A phenylalanine on a helix, flanked by arginine and lysine side chains, marks the binding site on this SLH domain-containing protein from an Acidimicrobiaceae bacterium. The binder is a 71-residue, three-helix minibinder. All structures and effects described here are computational predictions, and none has been confirmed by experiment.

Target sequence: MTRDEMAQFMWRSKGQPAPTTTAAFEDVAVDATYTTAVDWLAEQQITLGCTTTTYCPDGTVTRAEMAAFLWRLEGSPEGSTPAGFGDVSTDHFAGPAVDWLLESGTTTGCTRWSYCPQDLVTRAEMFTFLKRMSDNKPQFTEEVVE

Starting binder: NPDDEPFNGEEQALYRYQLALLTELVEAERAGDDARASAVFDALMDAVFTDNPPQGIRVFKRVVDEVLANQ

Here is the predicted structure of the unmutated complex.
């Protein structure tokens, strides 16, 4: 899947919130179908771009990047038990996110001992994560509030 | 549990549609048909994130359970 598809997925999963600022990434057209989603994600600090001035909308998404996106989307929960995957070091940028994904039941890894952080995320996997996150967080959408 | 309530006619129709789309998405990605997978992904997002998102997501949870049970 592409980064623009990931942006639209995350934005729609939160009920399509309207951004109040424009990210103004040089490679994001002002009228592209995904631009509102990217603006909101940048405003929430869910994405930092691929460089300081670019989003890379046609770029692929790794499992490490997906973990970081989902973790930030949910407010960067702290204190998760270390997942212990042999291919994710304790200092990996996605380490806290991968720990949270395993503890929450959102991921089971790619094997018992590995997360496969450099593998590309599939579109079907994203929908599986949506289901698991929704099971674990009743207010995953804005309209489901206790 | 609200997630366990029977589907009404609208929800049952949505269930069949989402199930067909997710099944097609899995098959398109397995086949390496990226153009097909991209198109089905867009359609599935529309079918899940409807103008009534709680309903679309509630139906989708059962769709995922069905697809995983058949894996």

That phenylalanine is the target's F127, and the starting binder surrounds it with L25 from helix 1, F41, L44 and V48 from helix 2, and F60 from helix 3. Nearby, binder E29 and D34 pair with target R123, while binder M45 and F49 lie against target F9 and R12. Each step mutates the running best, initially the starting binder, and is compared with it. Mutated positions always belong to the binder.

## Step 1: A37 and L44

With A37→V + L44→I, predicted affinity decreases. V37 still touches target R123 and I44 still touches F127, but binder E29 loses its salt bridge to R123 and its contact with T122. Both new side chains branch close to the backbone, which may shift the helices enough to disturb that pairing. The starting binder stays.

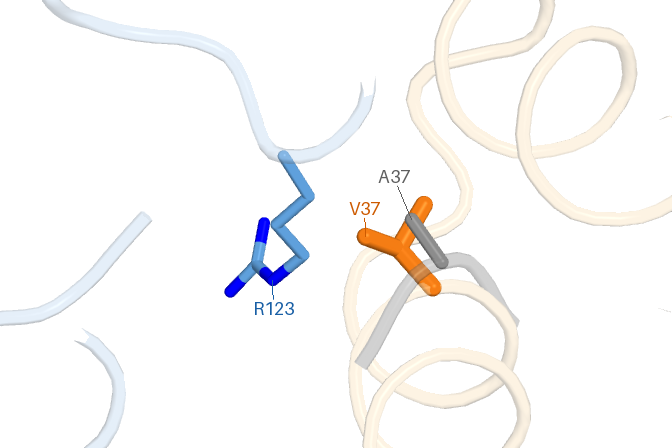
A37→V beside target R123, with the old side chain gray, the new one orange and target residues blue. Dashes in these pictures mark polar contacts in a single prediction; the text counts only contacts that most of the models share.

## Step 2: E29 and F60

E29→S + F60→Y decreases predicted affinity sharply, and no reliable complex emerges. E29 had paired with target R123 and hydrogen-bonded to the backbone of R123 and A124, a reach serine lacks. Tyrosine also brings a hydroxyl to the nonpolar contact with target F127 and L130. Either could be responsible, and neither is kept.

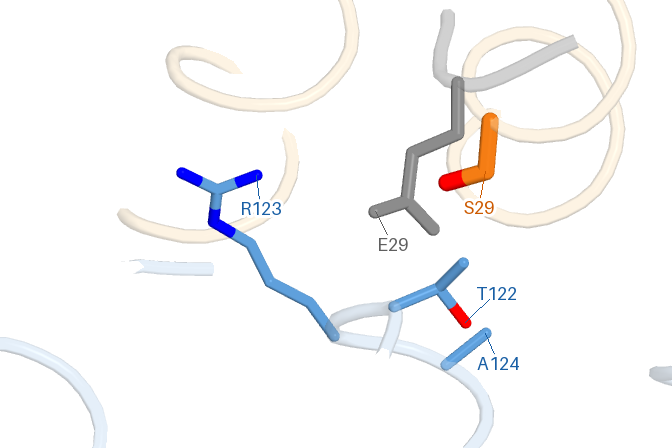
E29→S with target T122, R123 and A124.

## Step 3: P2 and I57

After P2→E + I57→L, predicted affinity is essentially unchanged. Position 2 has no lasting contact with the target in either form. I57 only grazed target S134, whereas L57 settles against L130, but binder F49 loses a backbone hydrogen bond to target R12. The running best remains as it was.

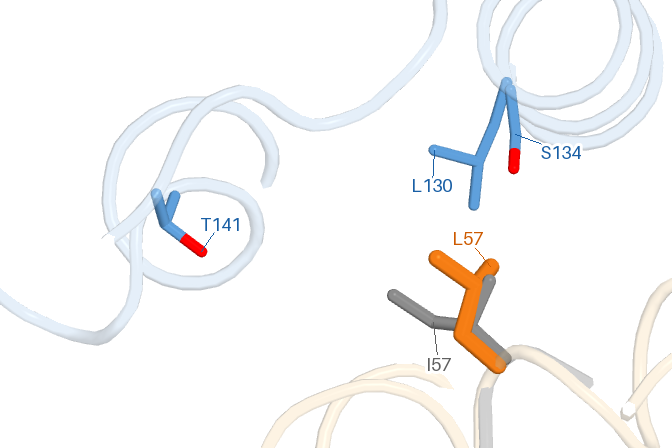
I57→L with target L130, S134 and T141.

## Step 4: L25 and F49

Predicted affinity decreases greatly with L25→F + F49→L, and the binder's placement becomes uncertain. L25 had fitted against target R123, A124 and F127, where a ring may be too bulky. F49 had spanned F9, R12, S13 and L130, a surface leucine may be too small to cover. Both are discarded.

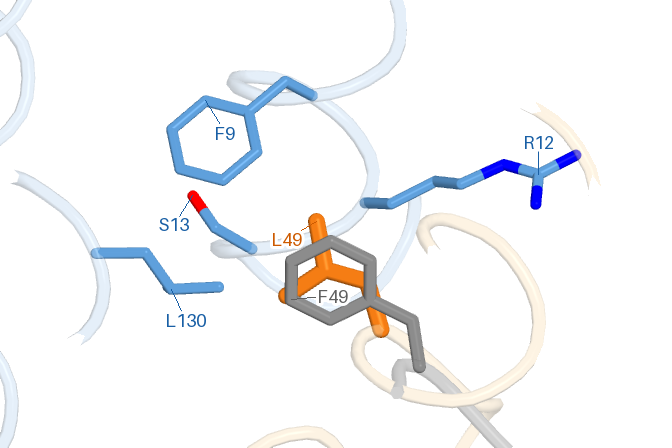
F49→L with target F9, R12, S13 and L130.

## Step 5: D34 and L44

D34→P + L44→F brings a decrease in predicted affinity. Proline cannot replace the salt bridge from D34 to target R123, and binder A37 also loses touch with that arginine. F44 still meets F127, but binder F41 parts from target F9, suggesting that the larger ring rearranges its neighbours. The pair is dropped.

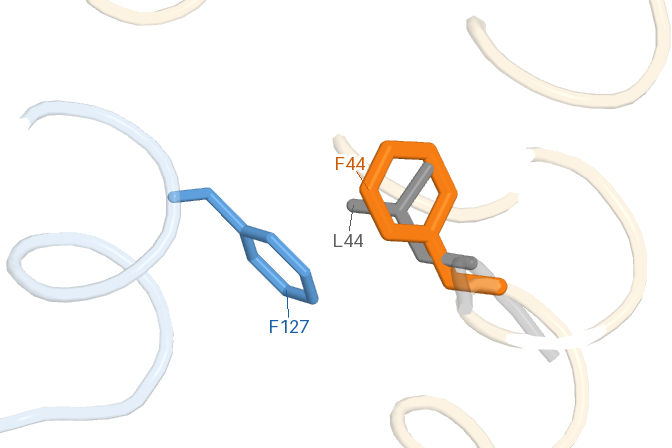
L44→F beside target F127.

## Step 6: E29 and P54

For E29→K + P54→V, the decrease in predicted affinity is large, with no dependable binding geometry. P54 had only brushed target T141. The likelier cause is lysine, which puts a positive charge beside target R123 and cannot accept the backbone hydrogen bonds that glutamate did. Neither carries forward.

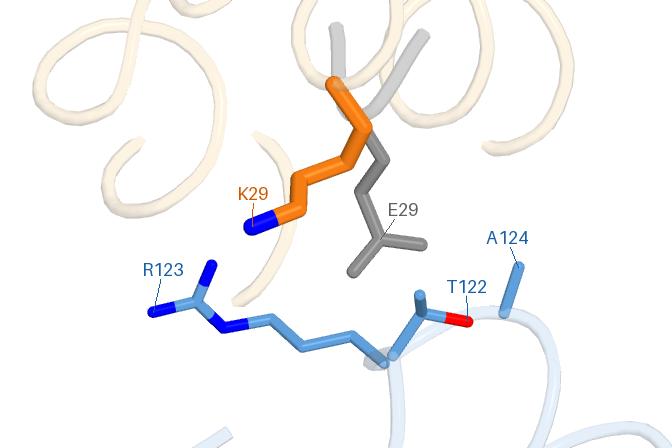
E29→K with target T122, R123 and A124.

## Step 7: V26 and D46

V26→I + D46→Y leaves predicted affinity about level. Either residue at 26 makes only glancing contact with target A124. Y46 exchanges a salt bridge with target R12 for a hydrogen bond and packing against the same arginine, apparently an even trade. The starting binder is retained.

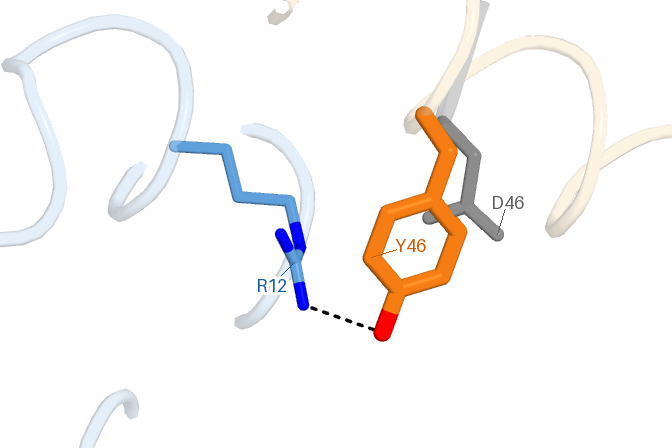
D46→Y beside target R12.

## Step 8: E29 and M45

With E29→A + M45→I, predicted affinity decreases steeply and the model finds no convincing arrangement. Alanine removes the carboxylate that held target R123 and the adjoining backbone. Isoleucine is shorter and stiffer than M45, which had stretched across target Q8, F9 and R12. Their effects cannot be separated, and both are set aside.

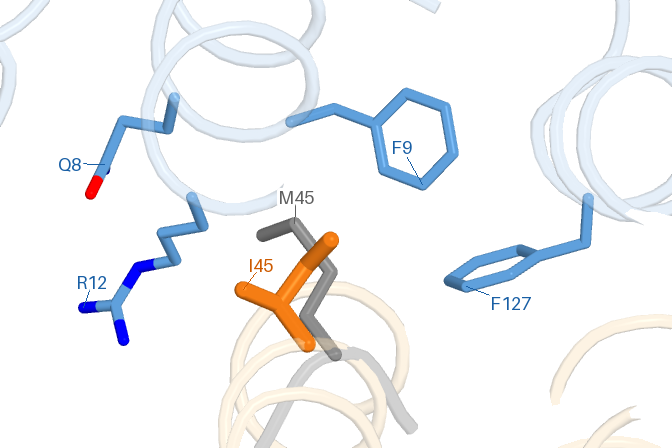
M45→I with target Q8, F9, R12 and F127.

## Step 9: P53 and I57

P53→Y + I57→L increases predicted affinity. P53 had no consistent target contact, while Y53 lightly touches S13 and L130, and L57 now rests on both L130 and S134. Since L57 brought no net gain alongside E2 in step 3, the benefit may come from tyrosine or from the combination, perhaps through better coverage of L130. This variant becomes the running best.

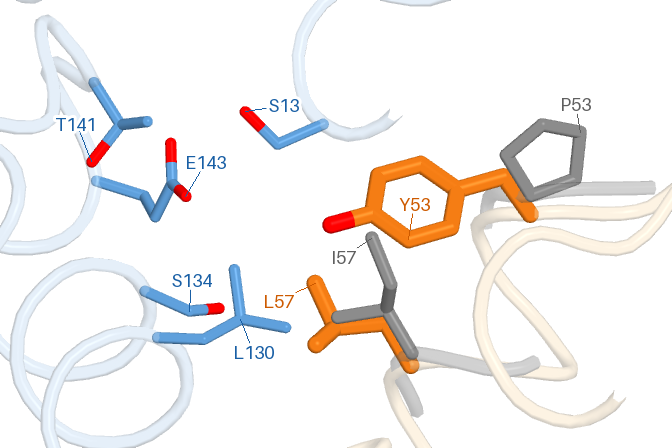
P53→Y and I57→L with target S13, L130, S134, T141 and E143.

## Step 10: L25 and Y53

A large decrease in predicted affinity follows L25→Y + Y53→R, and the complex is no longer confidently placed. As in step 4, a ring replaces the leucine against target R123, A124 and F127, so crowding is plausible. Arginine at 53 also adds charge near the nonpolar L130. The binder keeps L25 and Y53.

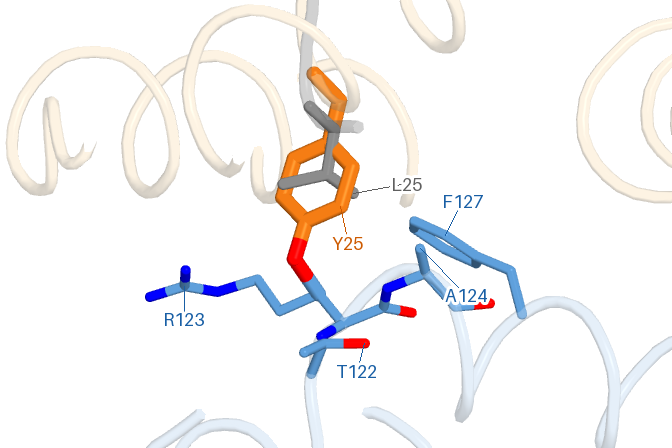
L25→Y with target T122, R123, A124 and F127.

## Step 11: K61 and V64

Predicted affinity holds roughly steady with K61→D + V64→M. K61 had formed a salt bridge with target D135 and a hydrogen bond with S134. D61 pairs with target K131 instead, though it sits near the like charge of D135, and M64 lies against K131 as valine did. With both charges on offer, this edge seems to accept either partner. The running best stands.

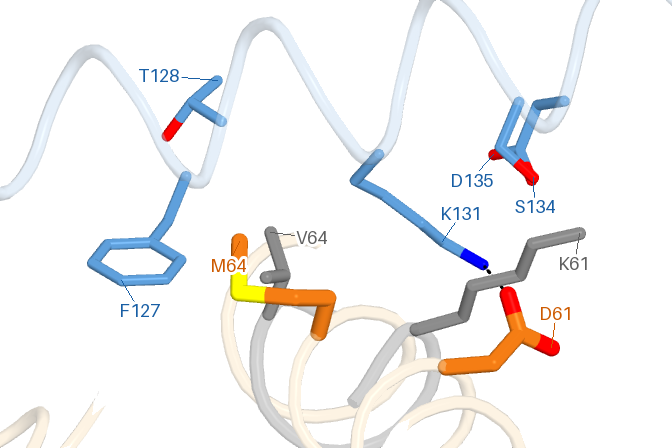
K61→D and V64→M with target F127, T128, K131, S134 and D135.

## Step 12: A37 and L57

A37→P + L57→F decreases predicted affinity substantially. Both positions keep their target partners, R123 for P37 and L130 and S134 for F57, so their own contacts do not explain the result. Elsewhere, binder D34 loses its salt bridge to R123 and V48 leaves F127, possibly because proline distorts helix 2. Neither mutation is adopted.

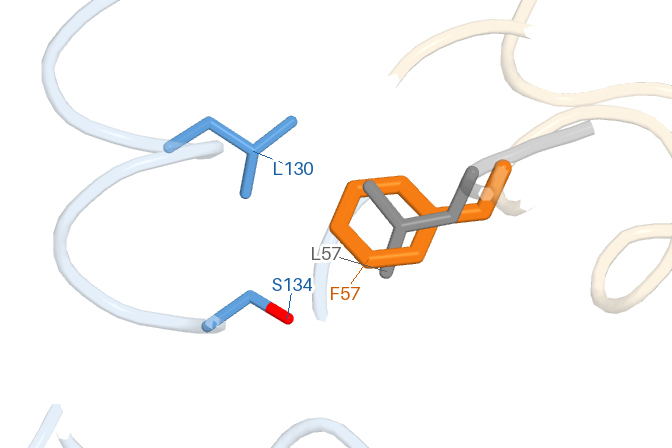
L57→F with target L130 and S134.

## Step 13: E29 and F41

With E29→A + F41→R, predicted affinity decreases drastically, leaving no trustworthy model of the complex. F41 had linked target M1, E5 and F9 with R123 and F127. Arginine puts a charge into this largely nonpolar pocket, next to R123, just as that residue loses its partner E29. Both are rejected.

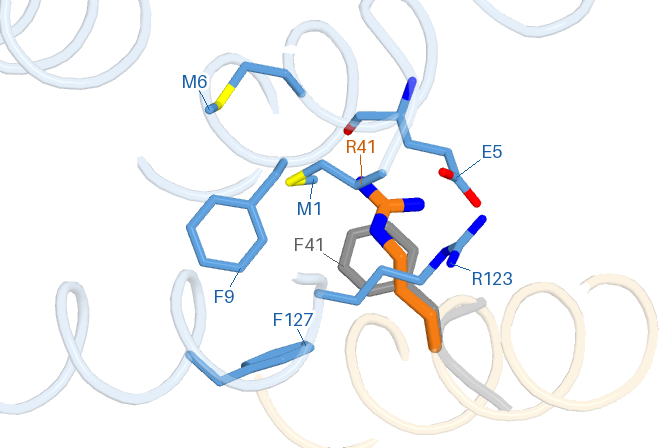
F41→R, laid onto the earlier design's pose, with target M1, E5, M6, F9, R123 and F127.

## Step 14: F41 and D65

F41→D + D65→Y produces a large decrease in predicted affinity. D41 still touches target R123, but gives up M1, F9 and F127 and faces the negative charge of E5. Y65 loses the salt bridge to target K131 and finds no stable replacement. Both losses probably contribute, and the running best is unchanged.

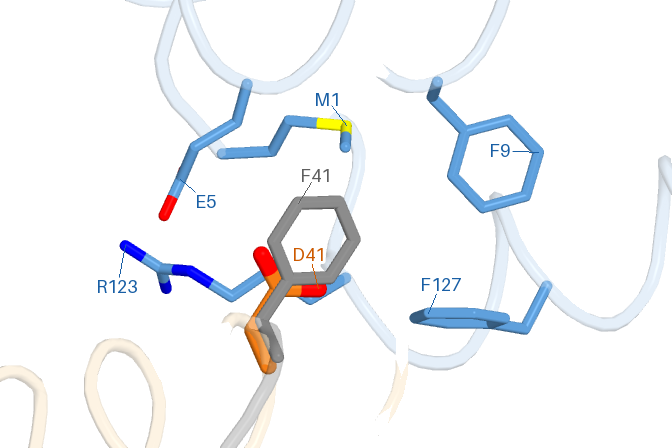
F41→D with target M1, E5, F9, R123 and F127.

## Step 15: L25 and F41

Predicted affinity decreases strongly with L25→Q + F41→H. Q25 keeps target R123 and F127 but loses A124, and the smaller ring of H41 no longer reaches M1 or F9. Burying polar groups against F127 probably adds a cost, because they must shed water. Neither is retained.

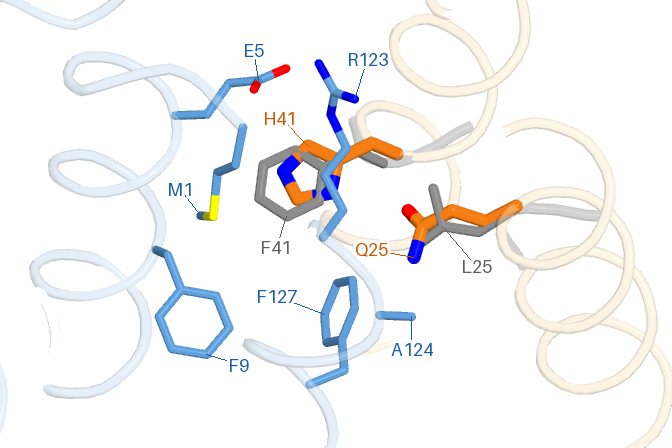
L25→Q and F41→H with target M1, E5, F9, R123, A124 and F127.

## Step 16: L25 and F41

L25→N + F41→L gives a steep decrease in predicted affinity. The short, polar N25 only skims the target residues that leucine packed against. L41 is nonpolar yet, like histidine, falls short of target M1 and F9, which suggests that this pocket needs size as well as hydrophobicity. The binder keeps L25 and F41.

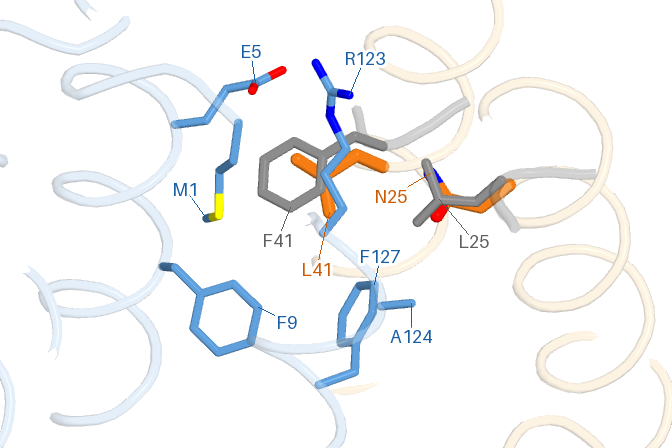
L25→N and F41→L with target M1, E5, F9, R123, A124 and F127.

## Step 17: L25 and E29

With L25→I + E29→Q, predicted affinity decreases. I25 loses target F127, and Q29 loses the salt bridge to R123 while preserving the backbone hydrogen bonds to R123 and A124. Those bonds may be why the decline is milder than in the variants with serine, lysine or alanine at 29, although the accompanying mutations differ. The pair is not kept.

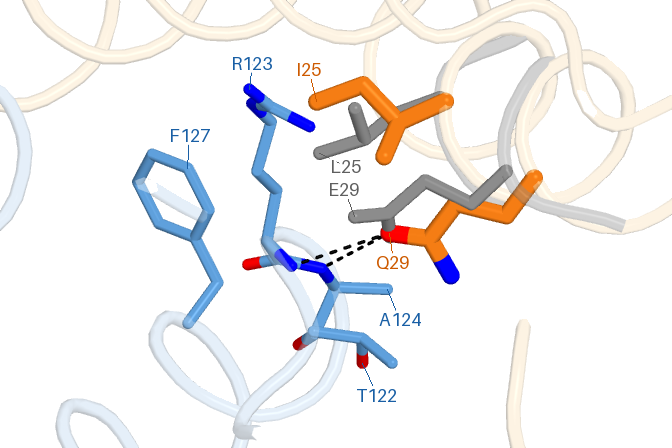
L25→I and E29→Q with target T122, R123, A124 and F127.

## Step 18: D42 and F60

Predicted affinity increases with D42→Y + F60→L. D42 had sat close to the like-charged target E5, whereas Y42 lies across E5, Q8 and R12. In the running best F60 packed only against target F127, and L60 meets L130 as well. Relief of repulsion and a closer nonpolar fit are both plausible causes, and neither is tested alone. Both mutations carry forward.

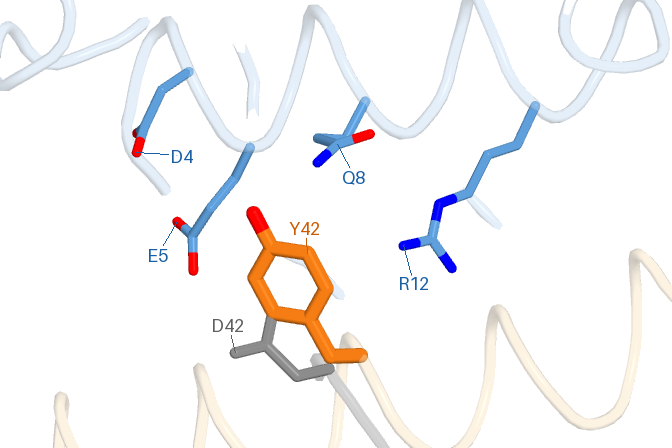
D42→Y with target D4, E5, Q8 and R12.

## What the target wants

The best design overall carries D42→Y + P53→Y + I57→L + F60→L. Its predicted affinity is far higher than that of the starting binder, and its interface is modelled with confidence.

Final binder: NPDDEPFNGEEQALYRYQLALLTELVEAERAGDDARASAVFYALMDAVFTDNYPQGLRVLKRVVDEVLANQ

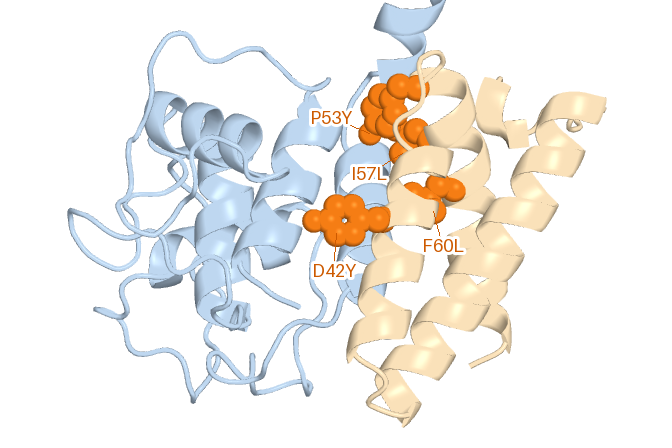
The final complex, with the target pale blue, the binder pale orange and side chains that differ from the start as orange spheres.

The predictions favor a closely fitted nonpolar core around target F127, with leucine at binder positions 25 and 44 and phenylalanine at 41 to reach target M1 and F9. Binder M45 and F49 extend this core toward target R12. Beside it, they favor glutamate at 29, which satisfies both the charge of target R123 and the neighbouring backbone, supported by D34. Every variant altering 25, 29 or 41 has lower predicted affinity, although mutations always come in pairs, so individual roles remain inferences.

Around the core, the predictions favor uncharged packing: tyrosine at 42 over target E5, Q8 and R12, and tyrosine at 53 with leucines at 57 and 60 near target L130. Positions 46, 61 and 64 appear more tolerant. They argue against rings or polar groups at 25, smaller or charged residues at 41, loss of the carboxylate at 29, and proline at 34 or 37 in helix 2.